The target is the metal/formaldehyde-sensitive transcriptional repressor.

Target sequence: MSHLTHPEDKSALLSRIRRLKGQIEAIERAVEADRDCGGILHLVASVRGAVSGLTAELIESHLAHHIREVDDPEARRRGAEELSKALRIYLK

Starting minibinder sequence: SPDEEKKQIIKEVMESMLKRLKLTPEIESEINKLISAIDNDELTDEEVLENFINIIKMVAGVEPQ

Folding the sequences together gives this model.
Amino acid sequence: MSHLTHPEDKSALLSRIRRLKGQIEAIERAVEADRDCGGILHLVASVRGAVSGLTAELIESHLAHHIREVDDPEARRRGAEELSKALRIYLK
Amino acid sequence: SPDEEKKQIIKEVMESMLKRLKLTPEIESEINKLISAIDNDELTDEEVLENFINIIKMVAGVEPQ
Repeated sequence: MSHLTHPEDKSALLSRIRRLKGQIEAIERAVEADRDCGGILHLVASVRGAVSGLTAELIESHLAHHIREVDDPEARRRGAEELSKALRIYLK
Repeated sequence: SPDEEKKQIIKEVMESMLKRLKLTPEIESEINKLISAIDNDELTDEEVLENFINIIKMVAGVEPQ
């Protein structure tokens, strides 16, 4: 997966990543301030949800731009094999 | 749980595919069948993954319209 996204999807992905960075910083501050465990776990759960959403967006973007939009059938088959290999590693 | 998270990621991708991609009725039918099977807890994690990979292969084999 050397080509993750098209330029327009890159901006959206970076925005999600920046939001995640802010959420992680919020967890750091909460730990430094000795906030209650329940509040920190809520923040962690929110980060997990955001990571799941980012993962789904990456998979869909790869499928759209490296398989569906590709005209050459051989290139489409290679794109499908690359995604399948990554999914087996990620979801194993 | 991590296993439920993985099934939900696959389901979310398929829901996005139905919304955002032009797909043949055949592929849409397969997607909807897999979503239903996930919702009804009919498949193991491995079965969900293999079915999703088969759908990916179907998309790769569809000629541009």

Every structure here, and every rise, fall or lack of change in binding, is computed rather than measured.

## Gly61Trp

Binder Gly61, in helix 3, has no lasting contact with the target. What does the much bulkier Gly61Trp do?

Computed binding goes up, and this mutant becomes the baseline. Trp61 rests against target Arg77, and binder Glu63 gains a backbone hydrogen bond to target Arg68. The broad ring probably helps by covering surface that glycine cannot reach.

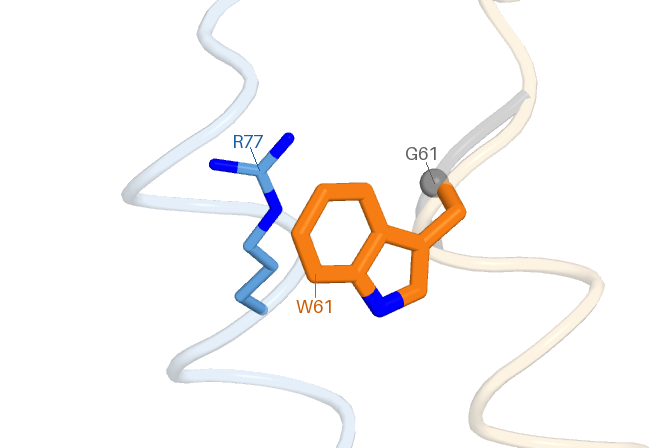
Gly61Trp beside target Arg77, with the old residue gray, the new one orange and the target blue, as in all close-ups. Throughout, dashed lines are the polar contacts of just the one model drawn; the text counts only contacts that most of the models share.

## Ser1Asp

Binder Ser1 only grazes target Arg48. Does a negative charge, through Ser1Asp, make a difference?

Computed binding stays about the same, and the baseline keeps serine. Asp1 finds no steady partner, perhaps because the chain end is too mobile to hold a salt bridge.

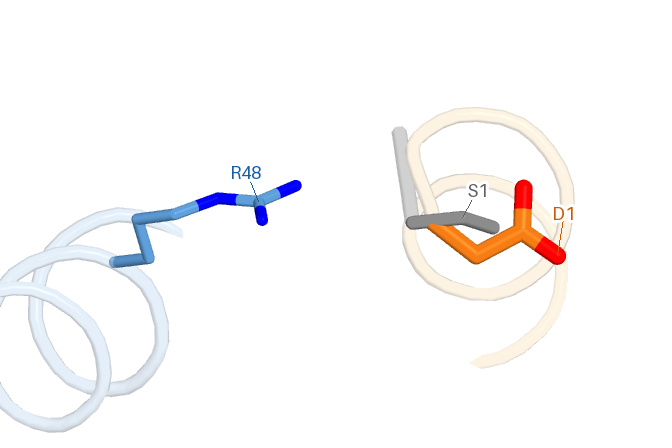
Ser1Asp, shown with target Arg48.

## Ile9Phe

In binder helix 1, Ile9 lies against target Ser52, Thr55 and Ala56. How does an aromatic ring fare here in Ile9Phe?

There is little change in computed binding, so Ile9 stays. Phe9 reaches target Ile59 and Leu91 but leaves Ser52, while binder Val13 loses target Ile59 and Glu60. The ring seems to trade one set of contacts for another.

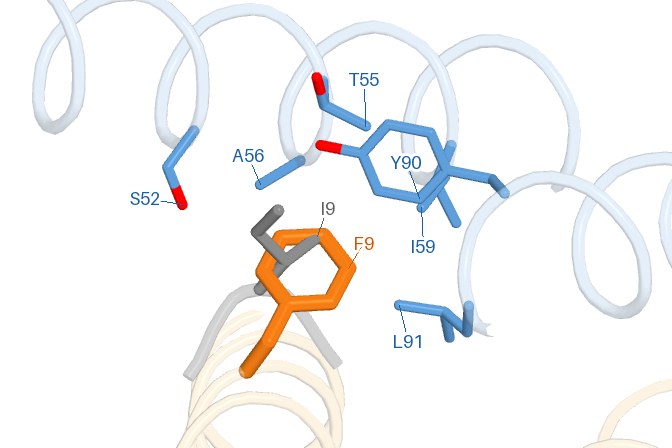
Ile9Phe among target Ser52, Thr55, Ala56, Ile59, Tyr90 and Leu91.

## Ile9Ala + Leu49Tyr + Val62Glu

Binder Ile9 touches target Ser52, Thr55 and Ala56, and Leu49 in binder helix 3 meets target Leu87 and Arg88. Binder Val62, in a loop, makes a backbone hydrogen bond to target Arg76. What follows from Ile9Ala + Leu49Tyr + Val62Glu?

Computed binding goes down sharply, and the baseline stands. The mutant cannot be placed reliably on the target, so its contacts are unknown. Lost packing at 9 or crowding at 49 is plausible, but no single substitution can be blamed.

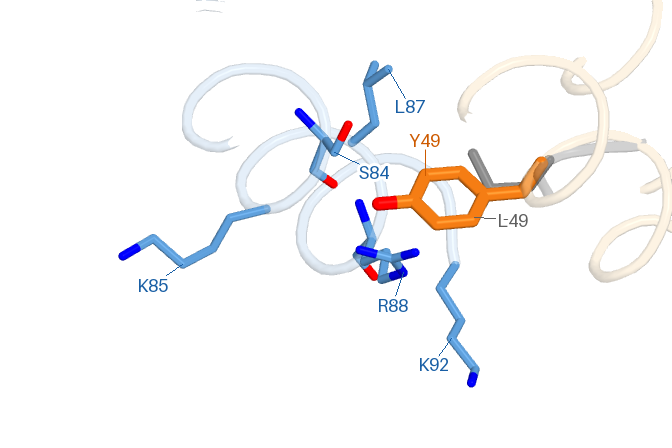
Leu49Tyr overlaid on the baseline's pose, near target Ser84, Lys85, Leu87, Arg88 and Lys92.

## Ile9Val + Leu49Asn + Ile53Met

Binder Ile9 and Leu49 have the contacts just described, and binder Ile53 sits against target Ser84 and Arg88. How does the interface take Ile9Val + Leu49Asn + Ile53Met?

Computed binding goes down, and the mutant is set aside. Val9 and Met53 keep the old partners and add target Tyr90 and Leu87, respectively, but Asn49 exchanges target Leu87 and Arg88 for Leu91. Binder Glu50 also loses its salt bridge to target Arg88. A polar residue in this greasy patch may be the cost, though the substitutions are not tested separately.

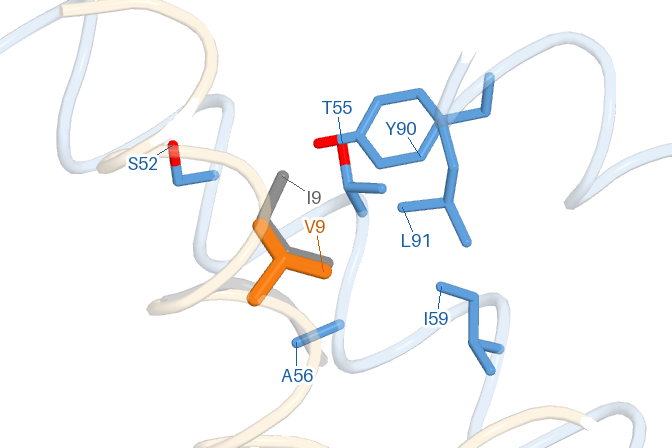
Ile9Val with target Ser52, Thr55, Ala56, Ile59, Tyr90 and Leu91.

## Ser16Lys

Ser16, in binder helix 1, touches target Glu60. What comes of the longer, positively charged Ser16Lys?

This substitution sends computed binding up and joins the baseline. Lys16 forms a salt bridge with target Glu57 and lies along target Ala56 and Glu60. Those acidic neighbours apparently outweigh any repulsion from nearby target Arg16.

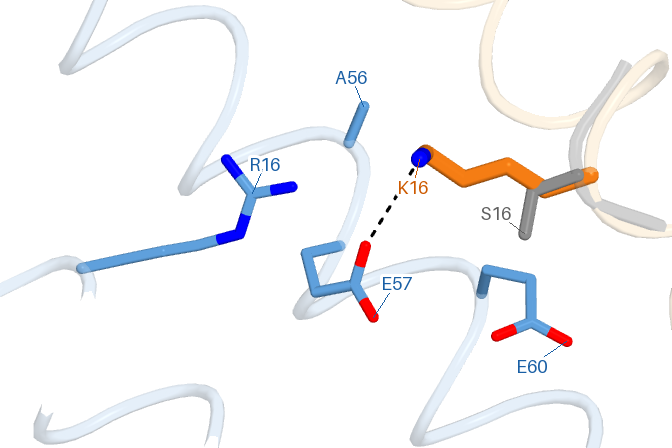
Ser16Lys among target Arg16, Ala56, Glu57 and Glu60.

## Gln65Glu

The binder's C-terminal Gln65 brushes target Arg68. Does making it acidic with Gln65Glu matter?

Computed binding holds level, and the baseline is unchanged. Glu65 still only skims the arginine, which suggests that an opposite charge offers little unless it is held in place.

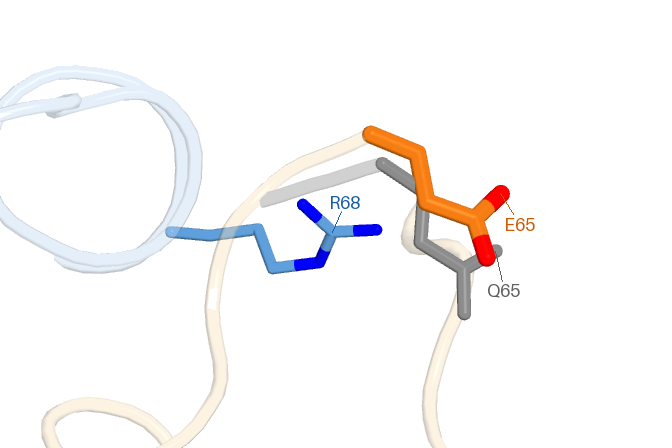
Gln65Glu near target Arg68.

## Val62Thr

Binder Val62 bonds to target Arg76 through its backbone. What happens when Val62Thr puts a hydroxyl on the side chain?

Computed binding scarcely moves, so valine remains. Thr62 makes the same hydrogen bond, and a side chain of similar shape probably leaves the backbone undisturbed.

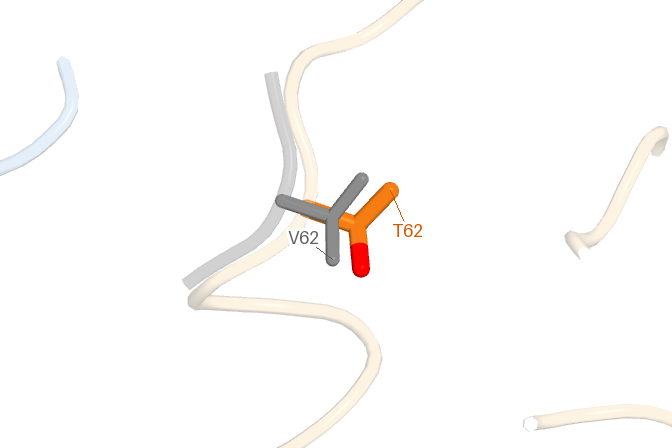
Val62Thr, with no target residue close enough to draw.

## Ile53Val + Val59Asn + Val62Arg

Binder Ile53 meets target Ser84 and Arg88, binder Val59 leans on target Arg68, and binder Val62 bonds to target Arg76. Where does Ile53Val + Val59Asn + Val62Arg lead?

Computed binding goes far down, and none of these is kept. Val53 retains its partners, but Asn59 leaves target Arg68 and merely grazes Arg76. Arg62 gains a salt bridge to target Asp71 while approaching the like charges of Arg68 and Arg76, and binder Ala60 loses its hold on target Arg76 and Arg77. Repulsion and a loosened end of helix 3 may both contribute.

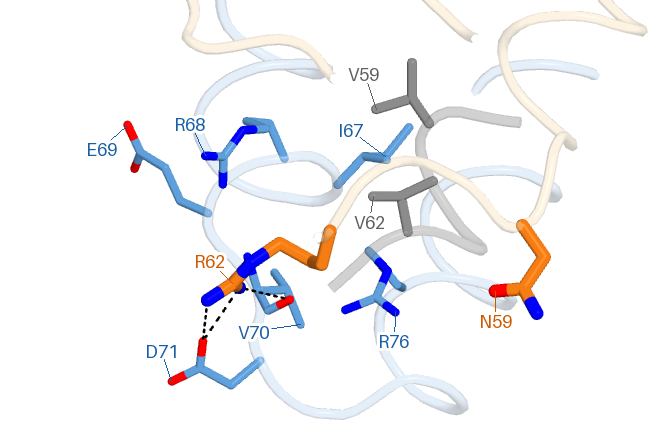
Val62Arg and Val59Asn, with target residues including Arg68, Asp71 and Arg76.

## Arg20Gln + Lys22Arg + Ala60Met

Binder Arg20 forms salt bridges with target Glu57 and Glu60. Binder Lys22 and Ala60 make backbone hydrogen bonds to target Arg68 and Arg76, respectively, and the alanine also nestles against target Arg76 and Arg77. What is the effect of Arg20Gln + Lys22Arg + Ala60Met?

The combination takes computed binding down steeply, leaving the baseline as it is. No trustworthy arrangement of the complex emerges. Removing the charge at 20 or enlarging the residue at 60 could be responsible, but both are conjectures.

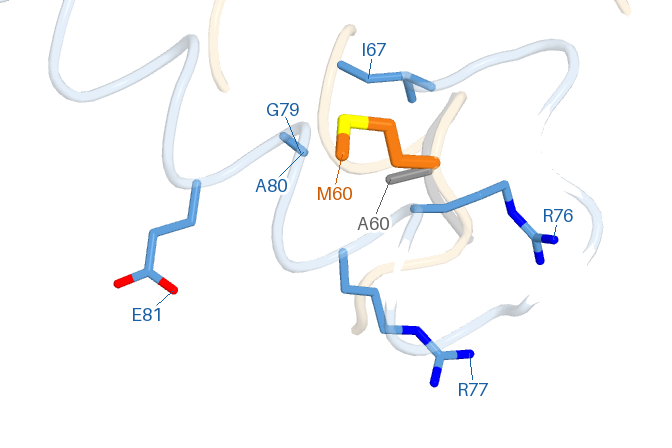
Ala60Met overlaid on the baseline's pose, near target Ile67, Arg76, Arg77, Gly79, Ala80 and Glu81.

## Val13Arg

Val13, in binder helix 1, contacts target Ala56, Ile59 and Glu60. How does this site respond to Val13Arg?

Computed binding goes down by a large margin, and the substitution is dropped. There is no dependable pose to inspect. Despite the nearby glutamate, the site probably lies too deep between the helices for a long, charged side chain.

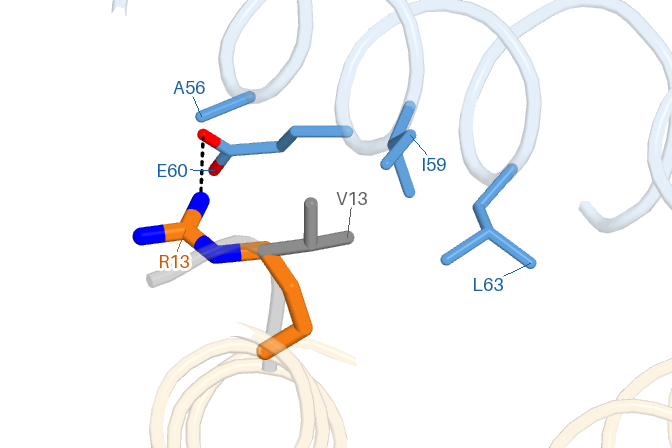
Val13Arg with target Ala56, Ile59, Glu60 and Leu63.

## Lys22Tyr

From a binder loop, Lys22 makes a backbone hydrogen bond to target Arg68. Does Lys22Tyr shift the balance?

The mutant is about even with the baseline in computed binding and is not adopted. Tyr22 keeps the bond, as might be expected of a contact that does not use the side chain.

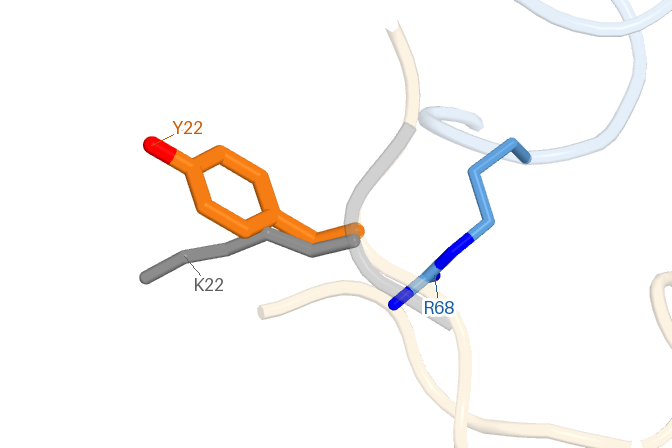
Lys22Tyr beside target Arg68.

## Met17Val

Met17, in binder helix 1, reaches target Leu63. What does shortening it with Met17Val do?

Computed binding is essentially unchanged, and methionine stays. Val17 makes only glancing contact with target Glu60 and Leu63, while binder Leu21 picks up target Arg68. Methionine's full reach appears dispensable when the replacement is still nonpolar.

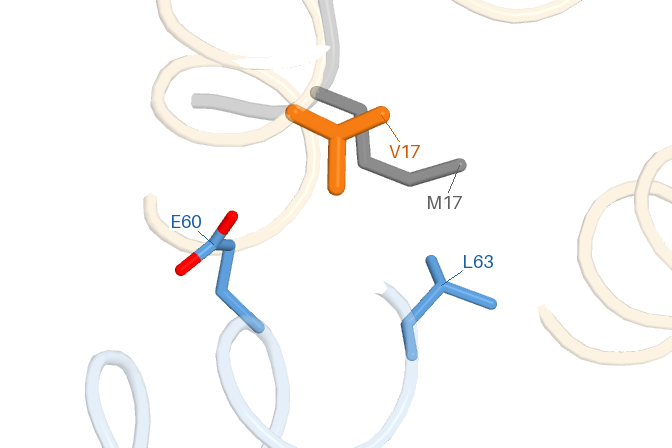
Met17Val near target Glu60 and Leu63.

## Glu12Met + Val13Ala + Lys57Tyr

Binder Glu12 touches target Ala56, binder Val13 meets target Ala56, Ile59 and Glu60, and Lys57 in binder helix 3 has no steady partner. What results from Glu12Met + Val13Ala + Lys57Tyr?

Computed binding goes up, and all three enter the baseline. Met12 settles on target Ser52, Ala13 keeps target Ala56 and Ile59, and Tyr57 reaches target Ala80, although binder Ala60 and Trp61 lose target Arg77. Replacing charges with side chains that pack may explain the gain, but the credit belongs to the set.

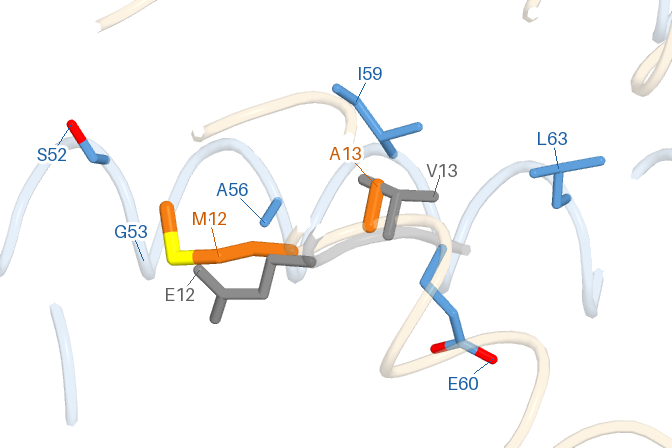
Val13Ala and Glu12Met among target Ser52, Gly53, Ala56, Ile59, Glu60 and Leu63.

## Asp45Gln

Asp45, in binder helix 3, makes no consistent contact with the target. Does Asp45Gln change anything?

With glutamine, computed binding goes up, and the substitution is carried forward. Gln45 hydrogen-bonds to the backbone of target Leu91, while binder Ile9 and Leu49 gain contact with target Leu91 and Lys92, respectively. Glutamine is longer than aspartate and can donate a hydrogen bond, which likely suits the target's C-terminal backbone.

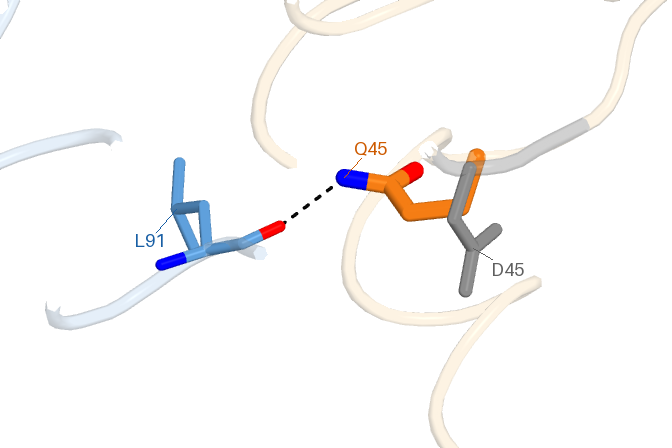
Asp45Gln beside target Leu91.

## Met17His

Binder Met17 still rests on target Leu63. How does a polar ring do here in Met17His?

Computed binding goes down, so the baseline retains methionine. His17 lies against target Ala56, Glu57 and Glu60 instead of Leu63. Binder Lys16 stops packing against target Ala56, and binder Arg20 against target Glu60. Since valine largely gives up Leu63 without penalty, the likelier problem is that histidine intrudes on its neighbours.

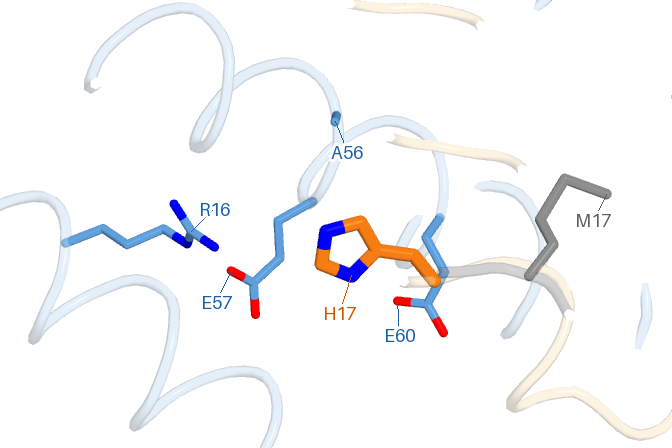
Met17His with target Arg16, Ala56, Glu57 and Glu60, the baseline binder overlaid on the mutant's pose.

## Ile9Trp + Ile53Leu + Ala60Tyr

Binder Ile9 now touches target Ser52, Thr55 and Leu91, binder Ile53 meets target Ser84 and Arg88, and binder Ala60 sits against and bonds to target Arg76. What does Ile9Trp + Ile53Leu + Ala60Tyr bring?

Computed binding goes down a long way, and the mutant is discarded. Trp9 spreads to target Ala56, Ile59, Leu87 and Tyr90, and Leu53 adds target Leu87. Tyr60 hydrogen-bonds to target His62 and packs widely around it. However, binder Ala13 loses target Ala56 and Ile59, and binder Glu5 loses its hydrogen bond to target Ser52. The large rings may prop the helices apart, though the contacts alone do not explain so large a fall.

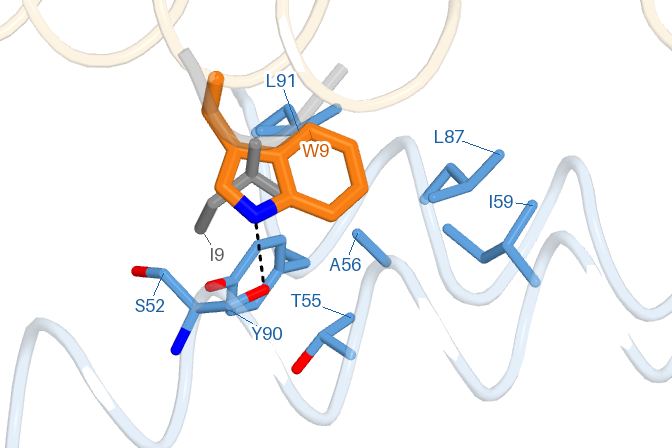
Ile9Trp among target Ser52, Thr55, Ala56, Ile59, Leu87, Tyr90 and Leu91.

## What the predictions favor

The best design carries Glu12Met + Val13Ala + Ser16Lys + Asp45Gln + Lys57Tyr + Gly61Trp. Its computed binding is far above that of the start, and its interface is predicted with confidence.

Its sequence: SPDEEKKQIIKMAMEKMLKRLKLTPEIESEINKLISAIDNDELTQEEVLENFINIIYMVAWVEPQ

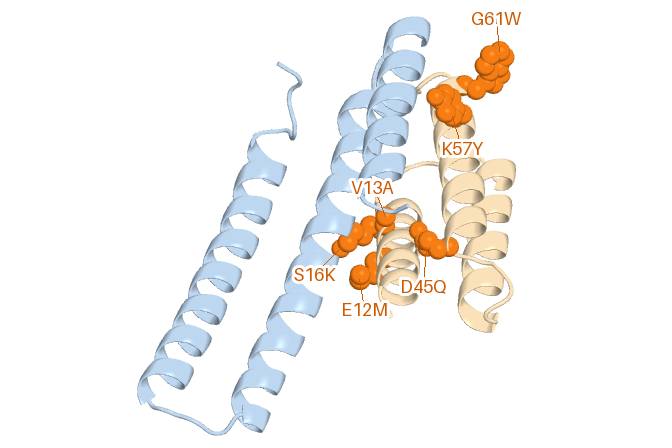
The whole final complex, with the target pale blue, the binder pale orange and the side chains that differ from the start as orange spheres.

The predictions favor a nonpolar core of small and medium side chains. In helix 1, binder Ile9, Ile10, Ala13 and Met17 cover target Thr55, Ala56, Ile59, Leu63 and Leu91. In helix 3, binder Leu49, Phe52, Ile53 and Ile56 cover the target face running from Ala80 to Arg88. Phenylalanine at binder position 9 and valine at 17 are tolerated without gain.

Around that core, they favor polar groups held close to a partner. Binder Lys16 and Arg20 supply positive charge to target Glu57 and Glu60, binder Glu5 and Glu50 pair with target Arg48 and Arg88, and binder Gln45 bonds to the backbone of target Leu91. Larger uncharged side chains appear to suit the rim: tryptophan at binder position 61 raises computed binding alone, though its contact with target Arg77 does not persist, and Met12 and Tyr57 do so as a set with Ala13.

The predictions argue against arginine at binder position 13 and histidine at 17. Less certainly, because the evidence comes from combined substitutions, they discourage very small or very large residues at 9, polar ones at 49 or 59, bulk at 60, charge at 62 and loss of the charge at 20. Acidic residues at the binder's tips, and the single substitutions at 22 and 62, where the backbone makes the contact, leave computed binding about where it is.